# A nanobody against a bacterial Fido domain-containing protein

The target is a Fido domain-containing protein from bacteria: MSPKFLSLDDILFIHGEEIITAGGEPNIRDMEGIKACIESPKTTFDGVYLLDLYGMAAAYVSCFVFRHPFIDGNKRTALASCLTFLYLNGFEVNEEHEEELADLVVDLVTKKIDTDFLSDFLRTRSSPIS

The starting binder is a nanobody, numbered sequentially along its chain: QVQLVETGGGLVQAGGSLRLSCAASGSIFIVGFMGWFRQAPGKEREFVATILRRNGNTYYADSVKGRFTISRDNGKNMVYLQMHSLKPEDTAIYYCAAGVGGEVDDEEDYDYWGQGTQVTVSS

Predicted starting complex, target first:
Amino acid sequence: MSPKFLSLDDILFIHGEEIITAGGEPNIRDMEGIKACIESPKTTFDGVYLLDLYGMAAAYVSCFVFRHPFIDGNKRTALASCLTFLYLNGFEVNEEHEEELADLVVDLVTKKIDTDFLSDFLRTRSSPIS
Amino acid sequence: QVQLVETGGGLVQAGGSLRLSCAASGSIFIVGFMGWFRQAPGKEREFVATILRRNGNTYYADSVKGRFTISRDNGKNMVYLQMHSLKPEDTAIYYCAAGVGGEVDDEEDYDYWGQGTQVTVSS
Repeated sequence: MSPKFLSLDDILFIHGEEIITAGGEPNIRDMEGIKACIESPKTTFDGVYLLDLYGMAAAYVSCFVFRHPFIDGNKRTALASCLTFLYLNGFEVNEEHEEELADLVVDLVTKKIDTDFLSDFLRTRSSPIS
Repeated sequence: QVQLVETGGGLVQAGGSLRLSCAASGSIFIVGFMGWFRQAPGKEREFVATILRRNGNTYYADSVKGRFTISRDNGKNMVYLQMHSLKPEDTAIYYCAAGVGGEVDDEEDYDYWGQGTQVTVSS
């Protein structure tokens, strides 16, 4: 049961849509940084994934917010990538927690929480897509 | 940018112990795992141990299991390699390394490297 990961094309599409919707500079600051973020959730040992789906989703967020590979839209892309990844894998964050999740992304940027806290939040506030 | 500085290398007799330290600085929040590789003279660099930044889980090469322990102190941005029951074949330059994601025992998935510290185990 292999996770469905976001491709480079997926990330660039998500970022582009966030820039179109909310504005900002569309240019990429660090393409190698985007590629590193694509690999972040795929951490393995002996070919076995070491993060669960929620750890993988949180890894996308941490990478985009701290590596900051886009000129603008890194937080928006982080949140959208997290939600898209979970959706592709059959899960969604419960609607009553979506605003809190957006606030937690800001809290991660300001280091009020860590990636493990975000992962646990996602794990306990997500439900299977019916 | 992540900078890594190793300390603690030296000469030790077979059966002895040594503790290596790695201080990390810079953009450390992007790091997913930190670990140790070693390179003996005339040999390829090989994986020793790694620790995940996220949850502290540890992974070891078979050749060091039960003898080496990797640990961390995130408050000081430090990673340690405690080595026990050292053998002459453990003689190598030990490198601290850090990666964002990928296979934790594959050196190609480590983006940042220290300068290395020499460990010499005499017979």

All structures here are modeled, and every effect on binding is a prediction drawn from them rather than a measurement.

## CDR3 and the target's Thr44 loop

Per the model, the first edit, Glu103Tyr, probably impairs recognition of the target. The binder's Glu103 hydrogen-bonds to the target's Thr44 and the backbone of Asp46, and rests against Thr44 and Phe45. With tyrosine, the model cannot place the binder reliably. Glutamate's hydrogen bonds may be worth more than the cost of sitting near Asp46's negative charge.

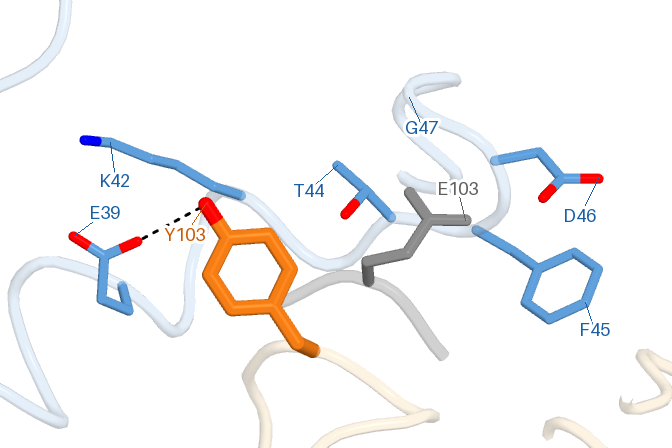
Glu103Tyr beside Thr44, Phe45 and Asp46, with the old side chain gray, the new one orange and target residues blue. Dashes in these pictures mark polar contacts in a single prediction; the description keeps to bonds found in a majority of the models.

## Nonpolar side chains of CDR1 and CDR2

Following Ile30Lys, the binder is predicted to bind less tightly than the running best, still the starting design. Ile30 lies against the target's Phe66 and Arg67, whereas the lysine variant has no dependable placement. Lysine plausibly gives up compact nonpolar packing while bringing a positive charge close to an arginine.

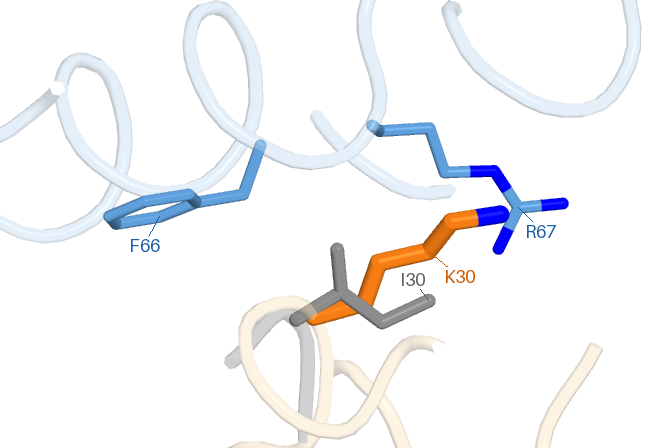
Ile30Lys near the target's Phe66 and Arg67, with the variant laid onto the earlier design's pose.

As a variant of the running best, Leu52Asn is a weaker binder in the prediction. The binder's Leu52 meets the target's Leu50, a pairing that shields nonpolar surface from water. Asparagine leaves the binding geometry uncertain, perhaps because its polar amide is a poor partner for leucine.

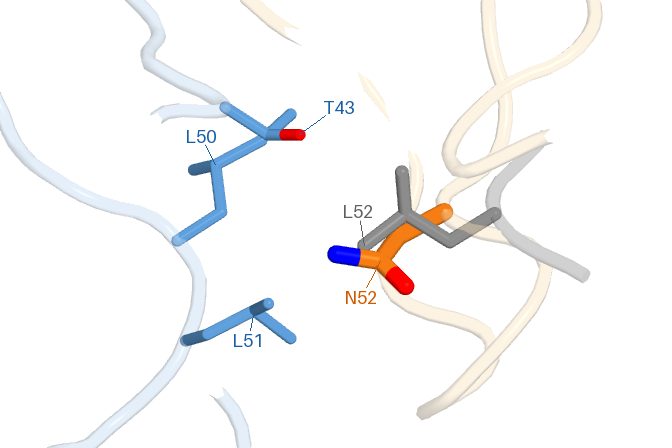
Leu52Asn with the target's Thr43, Leu50 and Leu51.

According to the model, Phe29Tyr probably leaves recognition intact. Phe29 touches the target's Phe66 and Lys111, while tyrosine keeps only Phe66. The ring's contact with Lys111 therefore seems to add little. The starting design remains the running best.

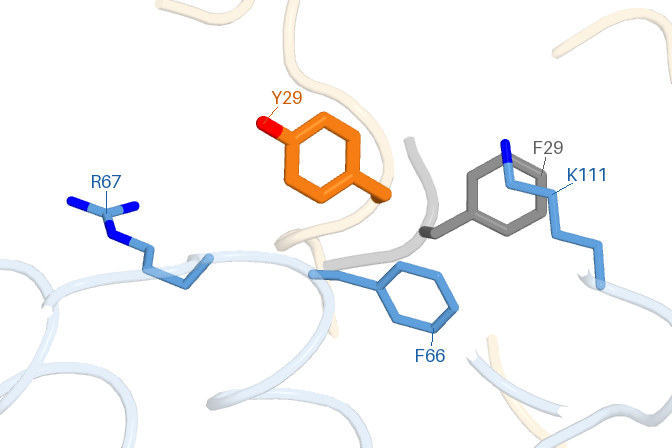
Phe29Tyr with the target's Phe66, Arg67 and Lys111.

## CDR3 along Thr44 and Phe45

After Glu103Phe, the binder is expected to hold the target less tightly. Phenylalanine's side chain cannot make glutamate's hydrogen bonds to the target's Thr44 and Asp46, and no clear pose emerges. As with tyrosine, a ring seems a poor replacement for these polar contacts.

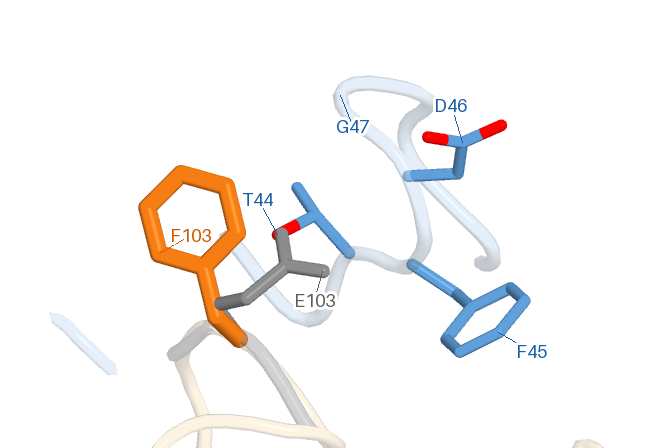
Glu103Phe beside the target's Thr44, Phe45, Asp46 and Gly47.

Relative to the running best, Gly102Tyr gives a weaker predicted binder. Gly102 makes a backbone-to-backbone hydrogen bond with the target's Thr44, and the variant's position on the target is unresolved. Glycine allows close approach and unusual backbone angles, either of which a bulky ring could prevent.

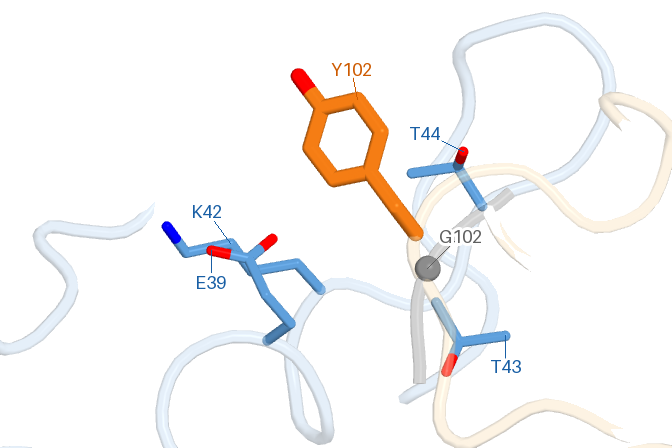
Gly102Tyr with the target's Glu39, Lys42, Thr43 and Thr44.

Per the model, Glu103Tyr together with Val104Leu probably impairs recognition. Val104 also hydrogen-bonds backbone to backbone with the target's Thr44, and its side chain lies on Phe45 and Leu50. The double variant has no reliable pose. Glu103Tyr is already unfavorable alone, so this trial shows only that leucine does not rescue it.

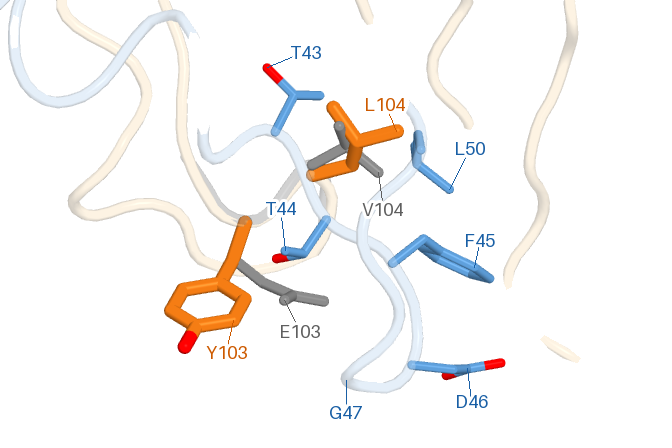
Val104Leu and Glu103Tyr along the target's Thr43 to Gly47, with Leu50.

## CDR1 and CDR2 around Lys111, Asp116 and Thr43

Following Phe29Asp, the binder is predicted to bind more tightly. Aspartate keeps the contact with the target's Phe66 and turns simple packing against Lys111 into a salt bridge. That charge pairing likely explains the gain, which comes even though the binder's Arg54 loses its hydrogen bond to the target's Ser119. Asp29 is carried forward in the new running best.

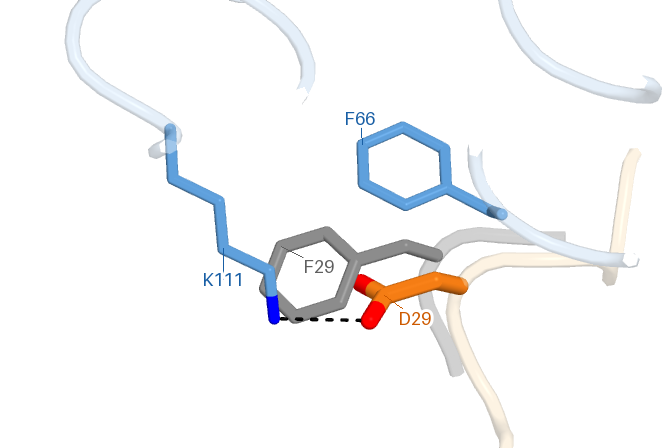
Phe29Asp with the target's Phe66 and Lys111.

As a variant of this running best, Asn55Tyr is computed to be a weaker binder. Asn55 only grazes the target's Asp116, yet with tyrosine the model settles on no convincing arrangement. So faint a contact does not explain the loss.

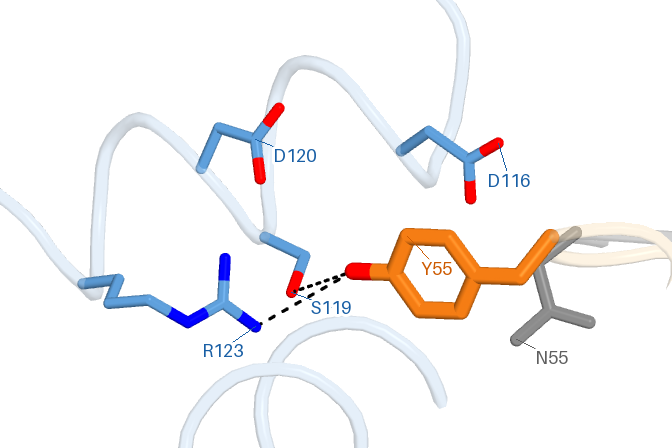
Asn55Tyr near the target's Asp116, Ser119, Asp120 and Arg123.

In the model, Phe33Asn probably impairs recognition severely. The binder's Phe33 leans on the target's Thr43, and the asparagine variant cannot be docked with confidence. The ring may both cover Thr43 and support the neighboring binder loops, jobs for which a small polar side chain is ill suited.

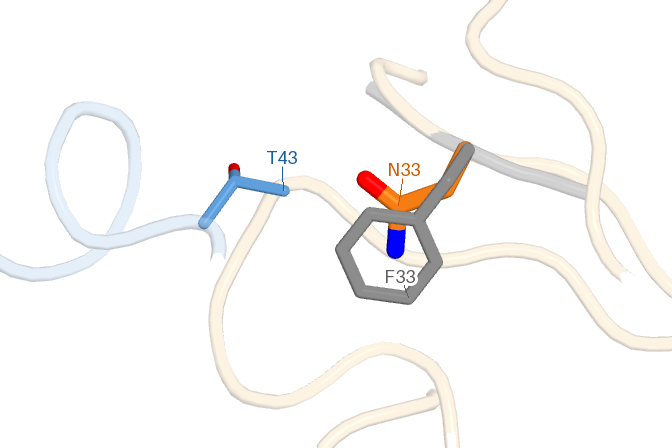
Phe33Asn beside the target's Thr43.

## The Phe45 loop and the neighboring helices

With Asp105Ser, the binder is expected to bind far more tightly. Asp105 touches the target's Phe45 but puts a negative charge near the target's Asp46. Serine keeps the Phe45 contact without that charge, so relief of repulsion is the likely cause. Unlike Glu103, this acid has no hydrogen bonds to the target to offset its cost. Ser105 joins Asp29 in the running best.

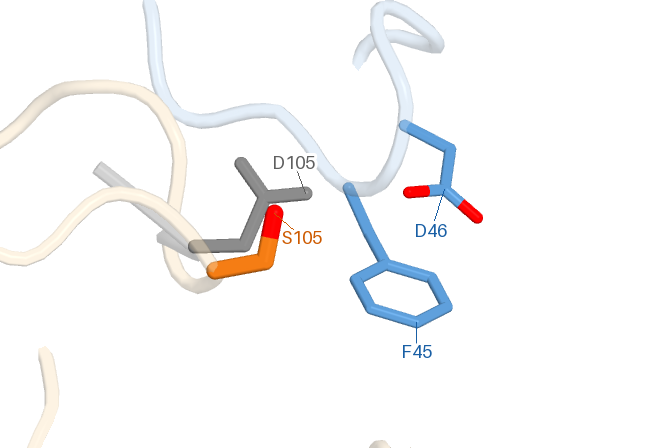
Asp105Ser with the target's Phe45 and Asp46.

Compared with the running best, the variant carrying Arg54Met and Val104Ile is a much stronger predicted binder. By this stage Arg54 no longer has its starting salt bridge to the target's Asp116. It lies against Leu51, Gly55 and Thr115 and hydrogen-bonds to the Gly55 backbone. Methionine gives up that bond, keeps the packing and extends it to Ala59 and Asp116, as suits a flexible, uncharged side chain on a largely nonpolar patch.

In CDR3, Val104 now packs only against the target's Phe45. The slightly larger isoleucine regains Leu50 while preserving the backbone bond to Thr44. Fuller packing at either site could explain the gain, and the trial cannot separate them. Both edits are carried forward.

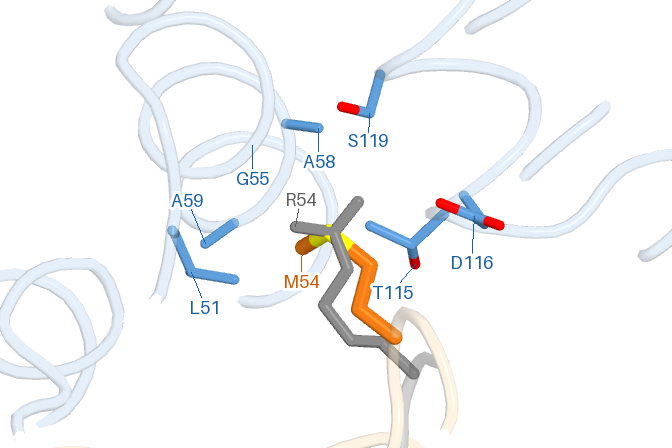
Arg54Met among the target's Leu51, Gly55, Ala59, Thr115 and Asp116.

Per the model, Ile104Pro probably damages recognition badly. Ile104 combines its backbone bond to the target's Thr44 with packing on Phe45 and Leu50, and proline leaves no trustworthy pose. Proline has no backbone NH to donate and restricts the chain's shape, so it may disrupt the pairing of the two loops.

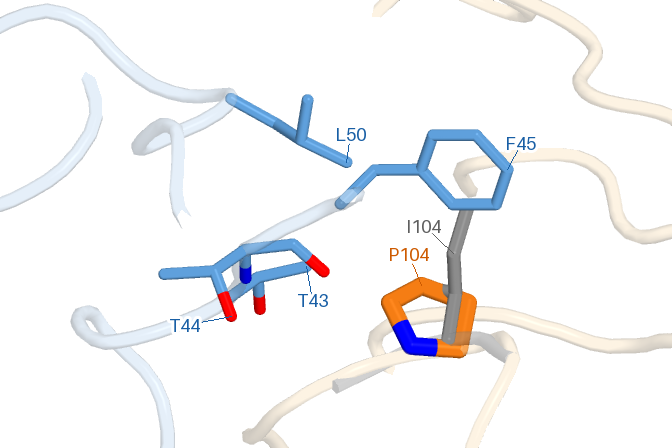
Ile104Pro with the target's Thr43, Thr44, Phe45 and Leu50.

Following Gly102Ala and Tyr112Phe, the binder is predicted to bind less tightly. Ala102 retains the backbone bond to the target's Thr44. Tyr112, which initially hydrogen-bonds to the target's Arg67, only brushes it in the running best, and phenylalanine makes no lasting contact with the target. The binder's Val100 also slips off the target's Ser40. The added methyl or the missing hydroxyl may shift CDR3, but neither edit can be singled out.

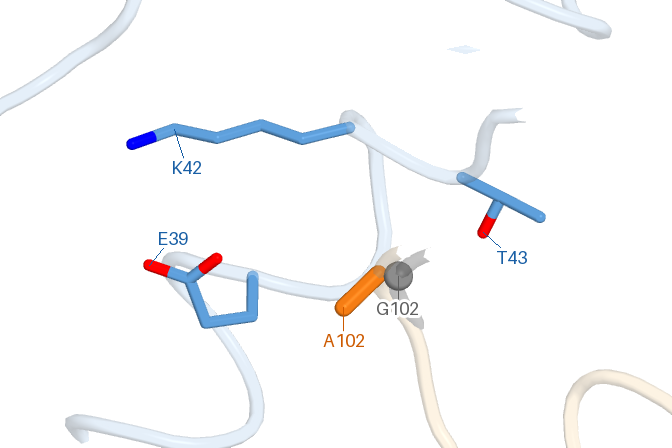
Gly102Ala near the target's Glu39, Lys42 and Thr43.

## CDR1 at Lys111 and CDR3 at Glu39

As a variant of the running best, Asp29Ser is a far weaker binder in the prediction. Serine still touches the target's Phe66 but loses the salt bridge to Lys111, and the binder's Met54 loses contact with the target's Asp116. Since phenylalanine, tyrosine, aspartate and serine all reach Phe66, aspartate's advantage most likely comes from its charge.

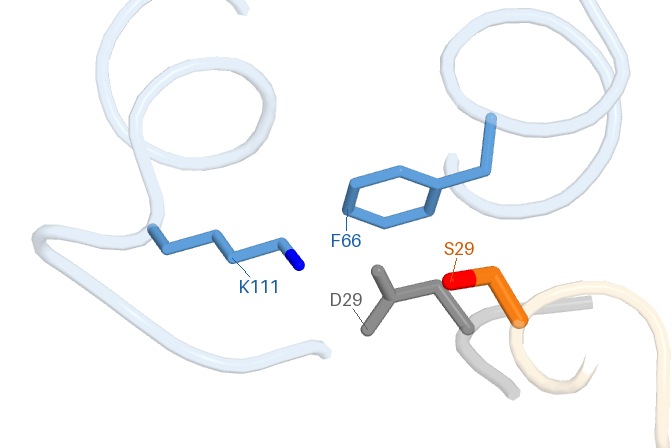
Asp29Ser with the target's Phe66 and Lys111.

By the model's account, Gly101Tyr with Glu103Trp probably impairs recognition greatly. Gly101 only skims the target's Glu39, Ser40 and Thr43, whereas tyrosine presses against Ala36 and Glu39. Trp103 rests on Thr44 and Gly47, but lacks glutamate's Phe45 contact and its hydrogen bonds to Thr44 and the backbones of Asp46 and Gly47. The binder's Val100 also comes away from Ala36 and Ser40. The new rings seem to displace more useful contacts than they supply, though their separate effects are unknown.

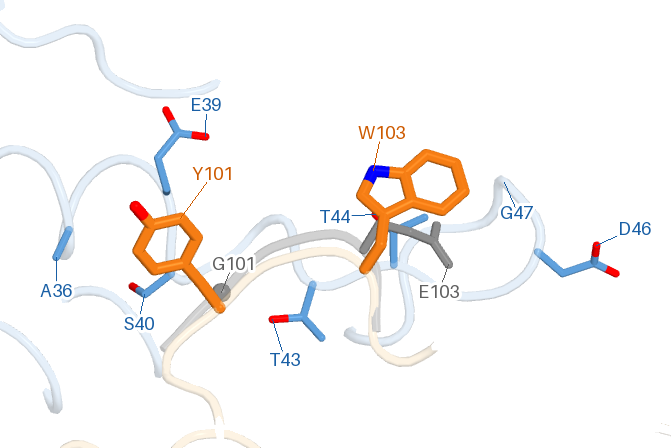
Glu103Trp and Gly101Tyr with the target's Ala36, Glu39, Ser40, Thr44, Asp46 and Gly47.

## The whole interface

The best design overall carries Phe29Asp, Arg54Met, Val104Ile and Asp105Ser. Its interface is modeled with confidence, and it is predicted to bind far better than the starting design.

Its sequence is: QVQLVETGGGLVQAGGSLRLSCAASGSIDIVGFMGWFRQAPGKEREFVATILRMNGNTYYADSVKGRFTISRDNGKNMVYLQMHSLKPEDTAIYYCAAGVGGEISDEEDYDYWGQGTQVTVSS

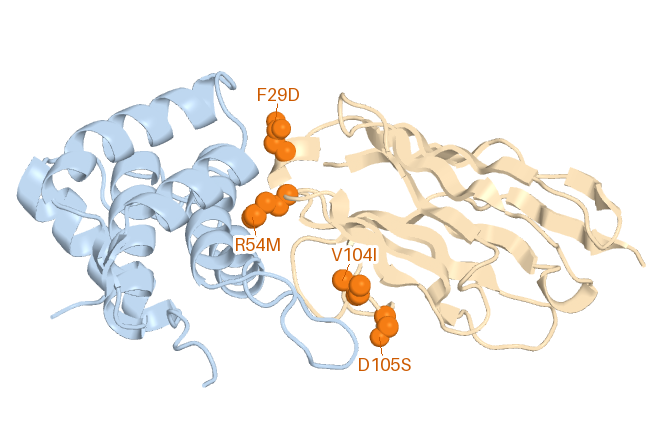
The final complex, with the target pale blue, the binder pale orange and the side chains that differ from the start as orange spheres.

The predictions favor a CDR3 that pairs closely with the target's Thr44 loop. Binder positions 102 and 104 supply backbone hydrogen bonds, with glycine preferred at 102 and a branched nonpolar side chain at 104 to cover Phe45 and Leu50. Position 103 does best with hydrogen-bonding glutamate, while 105, also near the target's Asp46, does better with small, neutral serine.

Around this loop, the predictions favor nonpolar packing: the binder's Phe33 on the target's Thr43, Leu52 on Leu50, and Ile30 on Phe66 and Arg67. Met54 fits the patch around the target's Leu51, Ala59 and Thr115, though its benefit is seen only together with Ile104. The binder's Phe47, Tyr59 and Val100 also pack against the target, but no trial edits them. An acid is favored at binder position 29 to pair with the target's Lys111, and the final model shows a further, untested salt bridge from the binder's Lys76 to the target's Asp114.

The predictions argue against aromatic rings at binder positions 102 and 103, tyrosine at 55, proline at 104, lysine at 30, and asparagine at 33 or 52. They also disfavor placing an acid near the target's Asp46 unless it makes hydrogen bonds in return.